# Substitutions in a minibinder against Bacillus IbpA

The target is the HSP20 family molecular chaperone IbpA, from Bacillus.

Target sequence: MVHGKKEQLLKVDDIERWLENYFLDPLTSYLDEAAFRIDLFETAEEYIIEALLPAYRLQDIEIILETNNISIRVSKGSSEHNRKQRNIPFPFPVIEHEVTAAFHDEVLEVFIAKNKLCAGIIRKVLIVQ

Starting minibinder sequence: MRSEIERELRAIYREIKDAIRAQEEEMERDGPDEELAELVRALEELMEAAKEFGFEFRLDSEIREIIRRVRRR

In silico complex, binder last:
């Protein structure tokens, strides 16, 4: 109890605060309008981020994994006005977690494994279709 | 672990969420909105079904506030 409670308490408190600060933030509607909509789901094994990207194709999408952040970038053409990005901060070093992605039906799915770890290097996440 | 059922449930969530937001905008009129209440009930049923498949929706603050208002009635 004490051993598992200590680890879970820290992680749970940080995760719940993260959910409240990012996905419960009143500014979420603004970011959804200014860039694109994002939703969060959770399973026992994964966090799942969904980004709704109508009218974008796979080649328009880039996912950058950094120490405590996932950046989802989209662009059409070379204009800065056509570039949009969402930054999703994490309360843990997500760079050390296995992250995979799929894109289909105009929805980008980003899967962050809770318990599968890997070498923590800054990288682009491969998006499968 | 990942299944087409999970993907379908997430798609239904997105549709219900969009319908709730659209109905909320139309509630500029006074009084209870039975259509909004039905949508909130559908969302709650979907959340219960998702728990049986081992996953959870993390609702944003706008949707949580709408649910809270509907349930107070």
């Amino acid at each position: 109890m004490v051993h598992g409670k200590k680890e879970q308490l820290l992680k749970v408190d940080d995760i719940e605060r993260w959910l409240e600060n990012y996905f419960l933030d009143p500014l979420t509607s603004y970011l959804d309008e200014a860039a694109f909509r994002i939703d969060l789901f959770e399973t026992a094994e994964e966090y799942i981020i969904e980004a709704l990207l109508p009218a974008y194709r796979l080649q328009d999408i880039e996912i950058i994994l950094e120490t405590n952040n996932i950046s989802i970038r989209v662009s059409k053409g070379s204009s800065e006005h056509n570039r949009k990005q969402r930054n999703i901060p994490f309360p843990f070093p997500v760079i050390e977690h296995e992250v995979t992605a799929a894109f289909h039906d105009e929805v980008l799915e980003v899967f962050i494994a809770k318990n599968k770890l890997c070498a923590g290097i800054i990288r682009k996440v491969l998006i499968v279709q | 672990m990942r299944s087409e059922i999970e993907r379908e449930l997430r798609a239904i969530y997105r549709e219900i969420k969009d319908a709730i937001r659209a109905q909320e905008e139309e509630m500029e009129r006074d009084g209870p909105d039975e259509e909004l209440a039905e949508l909130v009930r559908a969302l709650e049923e979907l959340m219960e079904a998702a728990k049986e498949f081992g996953f959870e929706f993390r609702l944003d603050s706008e949707i949580r506030e709408i649910i809270r208002r509907v349930r107070r009635r």

Every structure and binding effect described here was computed rather than measured.

## Arginine 2 to lysine, arginine 14 to glycine

Binder Arg2, near the N-terminus, formed a salt bridge with target Glu46, hydrogen-bonded to Thr100 and lay against Phe111. Binder Arg14, in the first helix, paired with target Glu50 and touched Val107.

Predicted affinity decreased sharply, and the starting design remained the baseline. The new binder could not be placed reliably. Lysine keeps the charge but has less reach, while glycine removes the side chain and tends to loosen helices; either could have contributed.

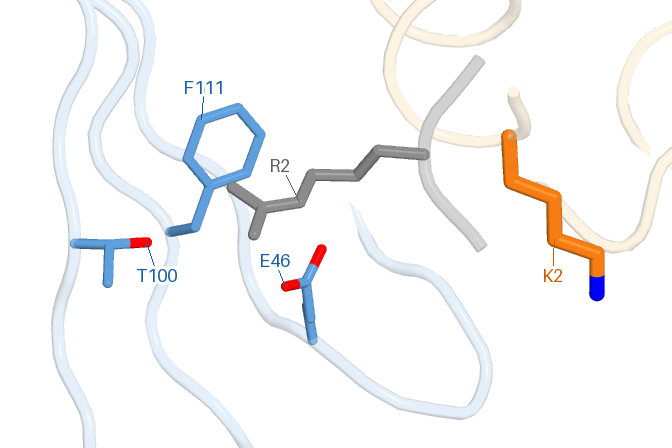
Arginine 2 to lysine, overlaid on the baseline pose, with the old side chain gray, the new one orange and target Glu46, Thr100 and Phe111 blue. In every panel, a dashed line is a polar contact in that particular model; the description keeps to bonds found in a majority of the models.

## Arginine 2 to leucine, arginine 7 to tyrosine, lysine 17 to tyrosine, leucine 59 to valine

Alongside Arg2, this design replaced the binder's first-helix Arg7, which contacted target His104 and Glu109, and Lys17, which paired with target Asp39. The binder's loop residue Leu59 only grazed target Phe23.

It was a far poorer predicted binder, with no dependable binding arrangement, and was dropped. Stripping positive charges from opposite an acidic surface probably hurt, though no single substitution could be blamed.

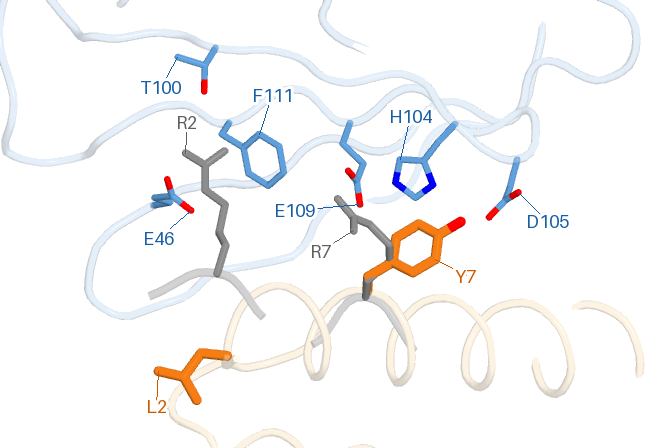
Arginine 2 to leucine and arginine 7 to tyrosine, overlaid on the baseline pose near target Glu46, His104 and Glu109.

## Arginine 10 to glutamine

From the binder's first helix, Arg10 lay across target Phe41 and Ile48 and formed salt bridges with Glu50 and Glu109.

This substitution alone greatly decreased predicted affinity and was discarded. The binder's position became uncertain. Arginine offers a long nonpolar stem and a charged tip, and the shorter, neutral glutamine probably could not serve both the hydrophobic patch and the acids.

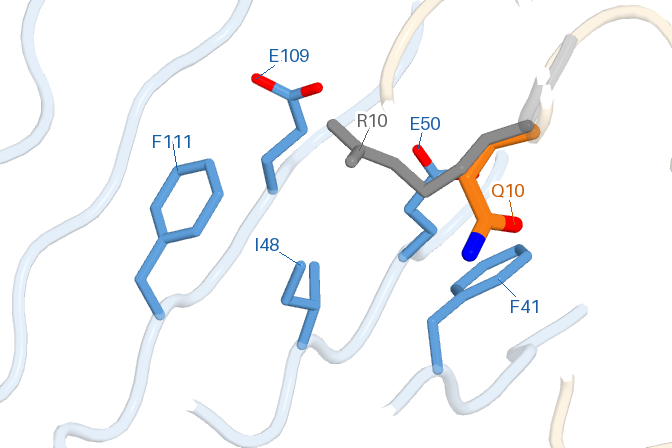
Arginine 10 to glutamine, overlaid on the baseline pose beside target Phe41, Ile48, Glu50 and Glu109.

## Tyrosine 13 to serine

One helical turn along, binder Tyr13 rested against target Asp39 and Phe41.

Predicted affinity was essentially unchanged, so the baseline stood. Serine still touched Phe41, and the binder shifted. Its Lys17 lost the salt bridge to target Asp39 but reached Phe23, while its Arg14 traded target Val107 for Arg37 and Asp39. The new contacts may have offset the missing ring.

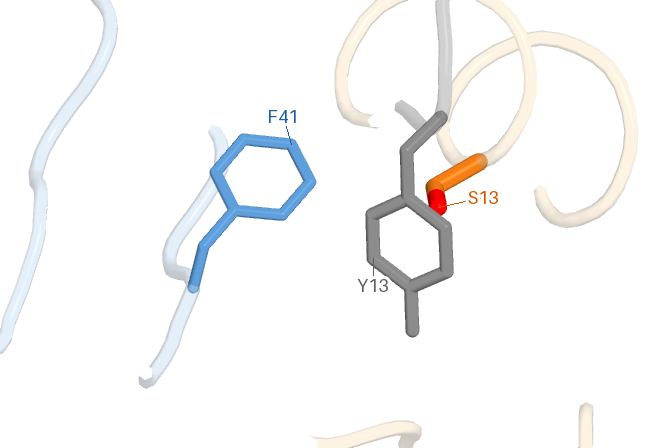
Tyrosine 13 to serine beside target Phe41, with the old binder overlaid on the new pose.

## Arginine 7 to leucine, glutamate 56 to leucine, serine 61 to threonine, arginine 64 to methionine

Binder Arg7 engaged target His104 and Glu109, and Glu56, in the binder's strand, made a backbone hydrogen bond with target Glu42. Ser61 and Arg64, in the binder's third helix, both touched target Leu24.

The result was a much poorer predicted binder and was set aside. No trustworthy complex emerged. As in the earlier design lacking Arg7, losing the bridge to Glu109 was a plausible but unisolated cause.

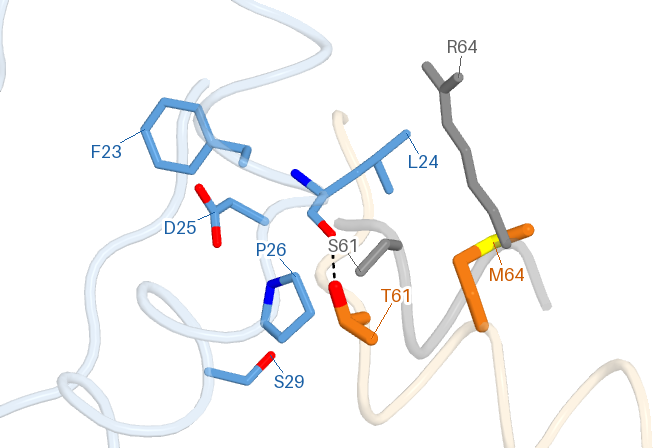
Serine 61 to threonine and arginine 64 to methionine near target Phe23, Leu24 and Ser29.

## Arginine 58 to isoleucine

In the binder's strand, Arg58 touched target Leu19 and Leu40, hydrogen-bonded to the Leu40 backbone and formed a salt bridge with Glu42.

Predicted affinity increased, making this design the baseline. Isoleucine gave up the salt bridge, kept the backbone bond and nestled against target Glu20, Leu40 and Phe41. A branched, strand-favoring hydrophobic residue probably suited this largely nonpolar spot better.

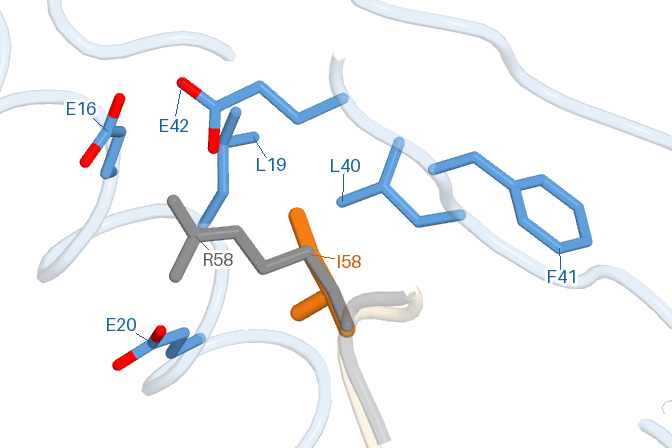
Arginine 58 to isoleucine among target Leu19, Glu20, Leu40, Phe41 and Glu42.

## Isoleucine 12 to alanine, tyrosine 13 to phenylalanine, alanine 19 to leucine, isoleucine 58 to arginine

The binder's first-helix Ile12 and Ala19 had no lasting target contacts. Its Tyr13 touched target Asp39 and Phe41, and its Ile58 sat against target Glu20, Leu40 and Phe41.

This combination was a poorer predicted binder and was not kept. None of the new helix residues held a target contact, and Arg58 recovered the Glu42 salt bridge without the packing or backbone bond. That fitted a preference for isoleucine, although the other substitutions may have shared the blame.

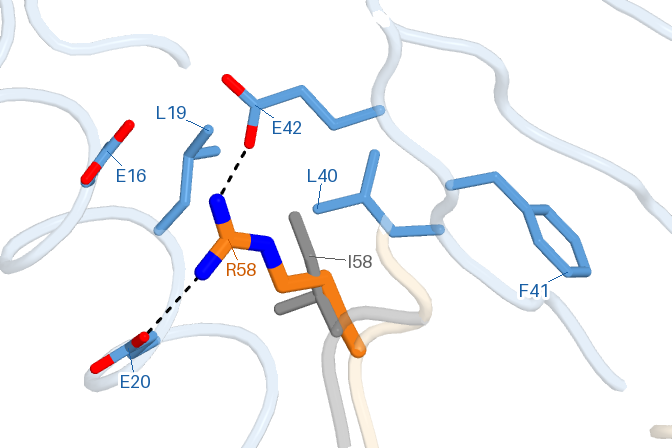
Isoleucine 58 to arginine near target Leu40, Phe41 and Glu42.

## Leucine 59 to glutamine, glutamate 62 to lysine

Binder Leu59 brushed target Phe23, while Glu62, in the binder's third helix, hydrogen-bonded to target Ser29.

Predicted affinity decreased, leaving the baseline in place. Gln59 only skimmed target Phe23 and Leu24, Lys62 lost the hydrogen bond without finding a salt bridge, and binder Tyr13 left target Asp39. The pair seemed to give up contacts for little return.

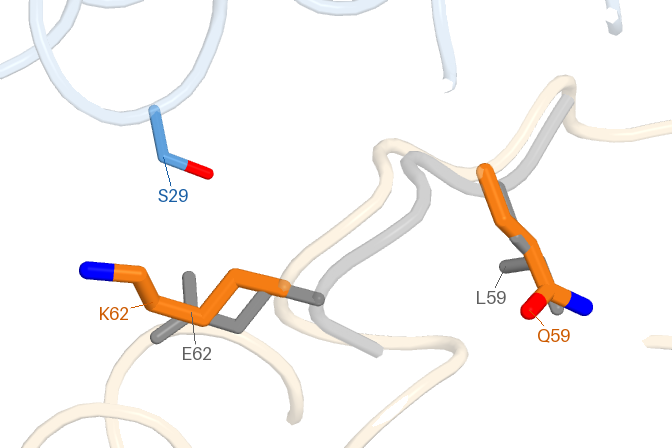
Glutamate 62 to lysine and leucine 59 to glutamine, with target Ser29.

## Glutamate 56 to arginine, leucine 59 to tyrosine

Binder Glu56 held target Glu42 through the backbone, which put an acidic residue beside another acid. Binder Leu59 lay at the fringe of target Phe23.

Together the substitutions gave a better predicted binder, and both entered the baseline. Arg56 kept the backbone bond and added salt bridges with target Glu16, Glu20 and Glu42, whereas Tyr59 stayed marginal. The charge reversal was therefore the likelier contributor.

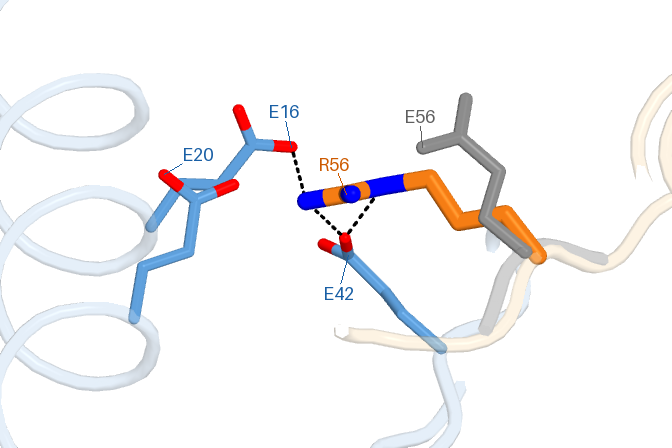
Glutamate 56 to arginine beside target Glu16, Glu20 and Glu42.

## Lysine 17 to tyrosine, phenylalanine 55 to leucine, phenylalanine 57 to isoleucine, aspartate 60 to asparagine

Binder Lys17 paired with target Asp39 but sat near the positive Arg37. Binder Phe55 and Phe57, just before and within the strand, touched target Phe41, with Phe55 also reaching Thr43. The binder's loop residue Asp60 lay near target Asp32 and Asp39.

Predicted affinity increased, and all four substitutions were carried forward. Tyr17 leaned on target Arg37, Leu55 and Ile57 kept hold of Phe41, and Asn60 met Phe23. Binder Arg21 switched from target Asp32 to Glu33, and binder Glu62 lost its bond to Ser29. Relief of like-charge repulsion may have helped, but the individual effects were not separated.

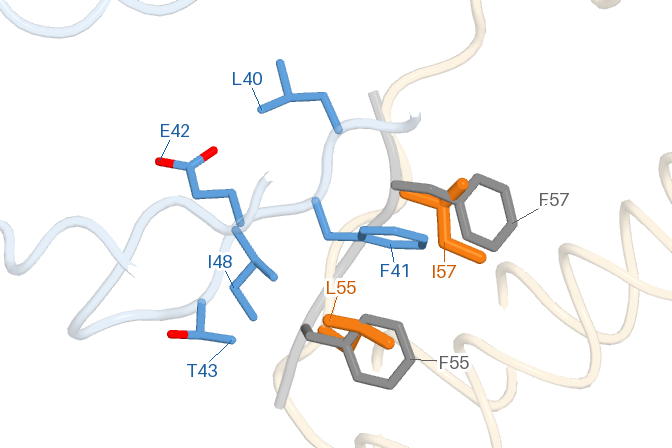
Phenylalanine 55 to leucine and phenylalanine 57 to isoleucine near target Phe41, Thr43 and Ile48.

## Aspartate 18 to threonine

Asp18, in the binder's first helix, formed a salt bridge with target Arg37.

The design was neither a better nor a poorer predicted binder, so aspartate stayed. Threonine hydrogen-bonded to Arg37, and binder Arg14 gained a backbone hydrogen bond with the same residue. Neutral polar contacts apparently sufficed there.

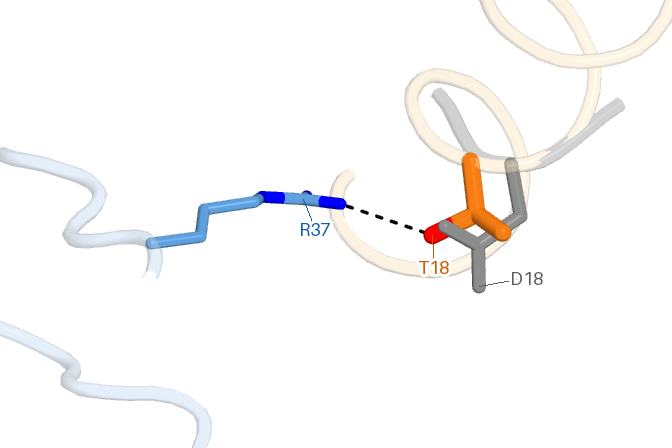
Aspartate 18 to threonine beside target Arg37.

## Arginine 10 to asparagine, aspartate 18 to glutamate

Binder Arg10 still spanned target Phe41, Ile48, Glu50 and Glu109, and binder Asp18 paired with target Arg37.

A steep decrease in predicted affinity ruled this design out. Its placement on the target was unreliable. Glutamate preserved the charge at 18, so suspicion fell on position 10, where another neutral amide had already been enough to unsettle the complex.

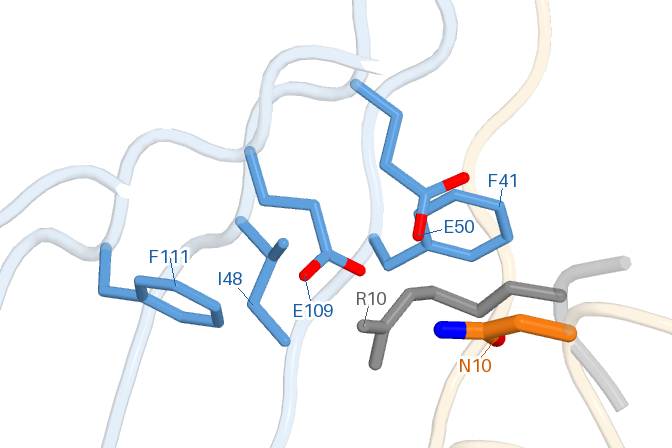
Arginine 10 to asparagine near target Phe41, Ile48, Glu50 and Glu109.

## Serine 61 to glutamine

In the current baseline, binder Ser61 made a backbone hydrogen bond with target Phe23, touched Leu24 and hydrogen-bonded to Ser29.

Predicted affinity held steady, and serine was retained. Glutamine preserved the Phe23 and Leu24 contacts but not the bond to Ser29, suggesting that this bond was dispensable.

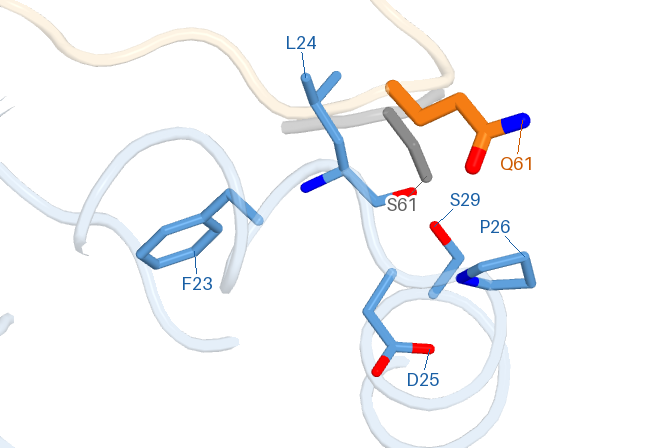
Serine 61 to glutamine near target Phe23, Leu24 and Ser29.

## Aspartate 18 to threonine, serine 61 to glutamine

This design combined two earlier substitutions, replacing binder Asp18, the partner of target Arg37, and binder Ser61, which contacted target Phe23, Leu24 and Ser29.

It was a comparable predicted binder and did not displace the baseline. Thr18 again hydrogen-bonded to Arg37, and Gln61 additionally reached target Pro26. The two distant sites seemed to tolerate change without reinforcing each other.

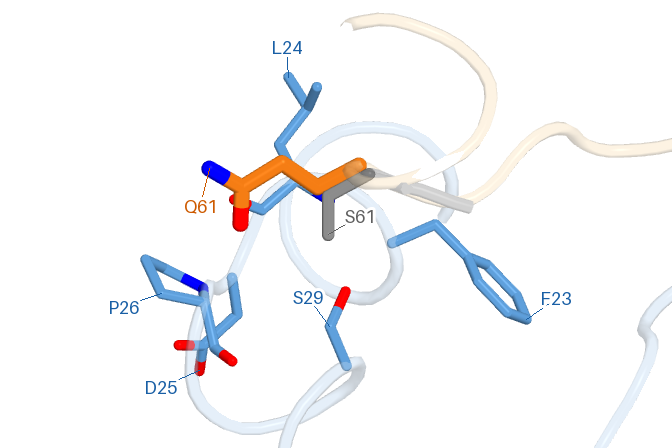
Serine 61 to glutamine beside target Phe23, Leu24 and Pro26.

## Glutamate 6 to lysine, tyrosine 13 to arginine, arginine 14 to alanine, arginine 56 to tryptophan

In the binder's first helix, Glu6 grazed target Thr43 and Ile48, Tyr13 touched Asp39 and Phe41, and Arg14 engaged Glu50, Leu52 and Val107. Binder Arg56 paired with target Glu16, Glu20 and Glu42.

Predicted affinity decreased greatly, and the design was abandoned. The binder shifted, with Lys6 pairing with target Glu109 and Arg13 with Asp39. Ala14 lost contact, Trp56 lay against target Glu42 and Thr43 without salt bridges, and binder Arg2 and Arg7 lost their acidic partners. The new charge pairs apparently could not replace the established network.

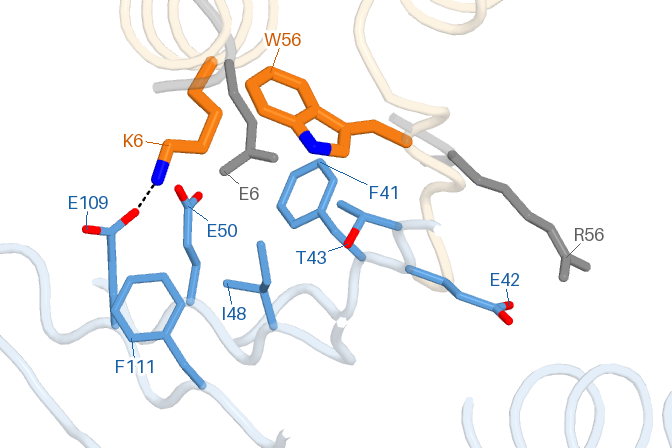
Arginine 56 to tryptophan and glutamate 6 to lysine near target Glu42, Thr43 and Glu109.

## Tyrosine 59 to leucine, glutamate 62 to arginine

Both binder residues were by now peripheral, with Tyr59 skimming target Phe23 and Glu62 skimming target Ser29.

This was a better predicted binder and became the baseline. The restored Leu59 remained marginal, while Arg62 formed a salt bridge with target Glu33, the likelier source of the gain. Lysine had not made that bridge, perhaps because of its shorter reach or the different surrounding sequence.

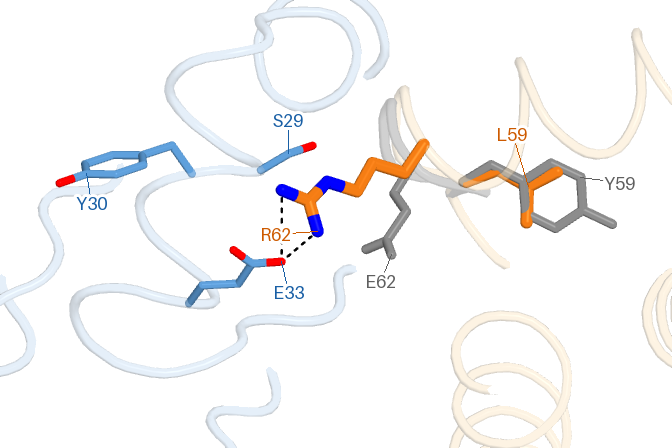
Glutamate 62 to arginine and tyrosine 59 to leucine near target Ser29, Tyr30 and Glu33.

## Tyrosine 13 to serine, arginine 56 to glutamate

Binder Tyr13 covered target Asp39 and Phe41. Binder Arg56 paired with target Glu16 and Glu42 and also bonded to the Glu42 backbone.

Predicted affinity decreased, so neither substitution was adopted. Ser13 touched only Phe41, Glu56 kept the backbone bond but lost the salt bridges, and binder Ile58 slipped off target Leu19. Because serine at 13 had been tolerated in the starting design, returning an acid to this acidic patch was the more probable cause.

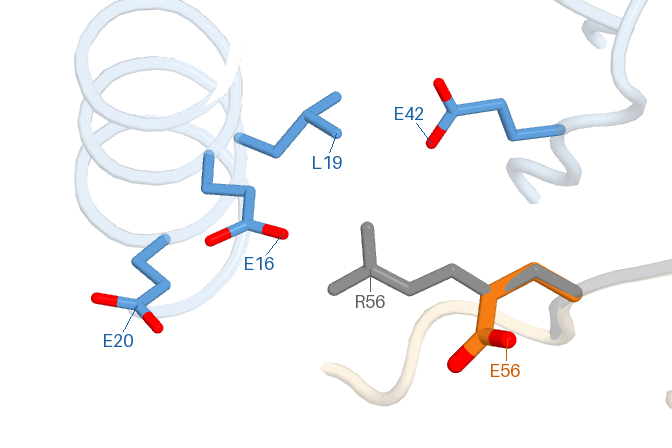
Arginine 56 to glutamate near target Glu16, Glu20 and Glu42.

## Alanine 49 to valine

Ala49, in the binder's second helix, made no persistent contact with the target.

There was no appreciable change in predicted affinity, and the baseline was kept. Valine made no lasting contact either, which probably explains its lack of effect.

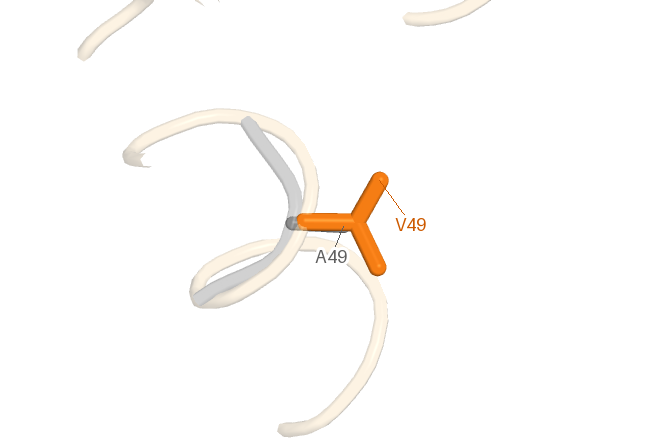
Alanine 49 to valine, with no target residue close enough to be drawn.

## What IbpA wants from a binder

The best design overall was the baseline that introduced Arg62, a far better predicted binder than the start, with a confidently modelled interface. It also carried Tyr17, Leu55, Arg56, Ile57, Ile58 and Asn60.

Final sequence: MRSEIERELRAIYREIYDAIRAQEEEMERDGPDEELAELVRALEELMEAAKEFGLRIILNSRIREIIRRVRRR

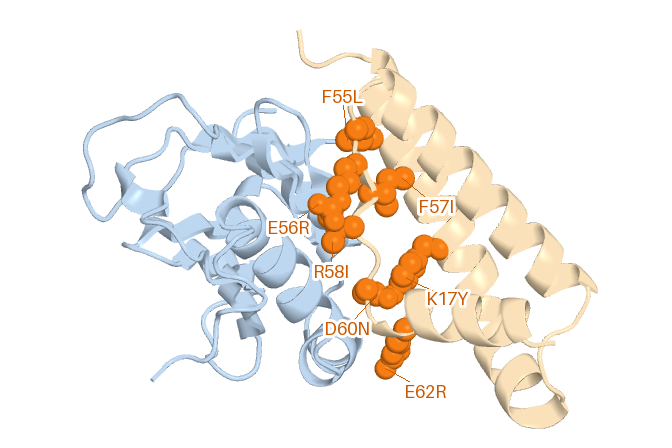
The final complex, with the target pale blue, the binder pale orange and side chains that differ from the start as orange spheres.

The predictions favored arginines facing the target's acids. The clearest case was binder Arg10, spanning target Phe41, Ile48, Glu50 and Glu109. Binder Arg2, Arg7 and Arg14, paired with target Glu46, Glu109 and Glu50 respectively, also looked worth keeping, although they were only replaced in combinations. Arginine was likewise favored at binder position 56, facing target Glu16 and Glu42, and at 62, facing Glu33.

Between these charges, the predictions favored a binder strand backbone-bonded to target Leu40 and Glu42, with isoleucine at 58 against Leu19, Phe23 and Leu40. Aliphatic residues at binder positions 55 and 57 suited target Phe41, while positions 13, 18, 49 and 61 tolerated some change.

They argued against neutral amides at binder position 10, arginine at 58 and, less directly, acids at 56 and 60 or the loss of the arginines in and just before the first helix.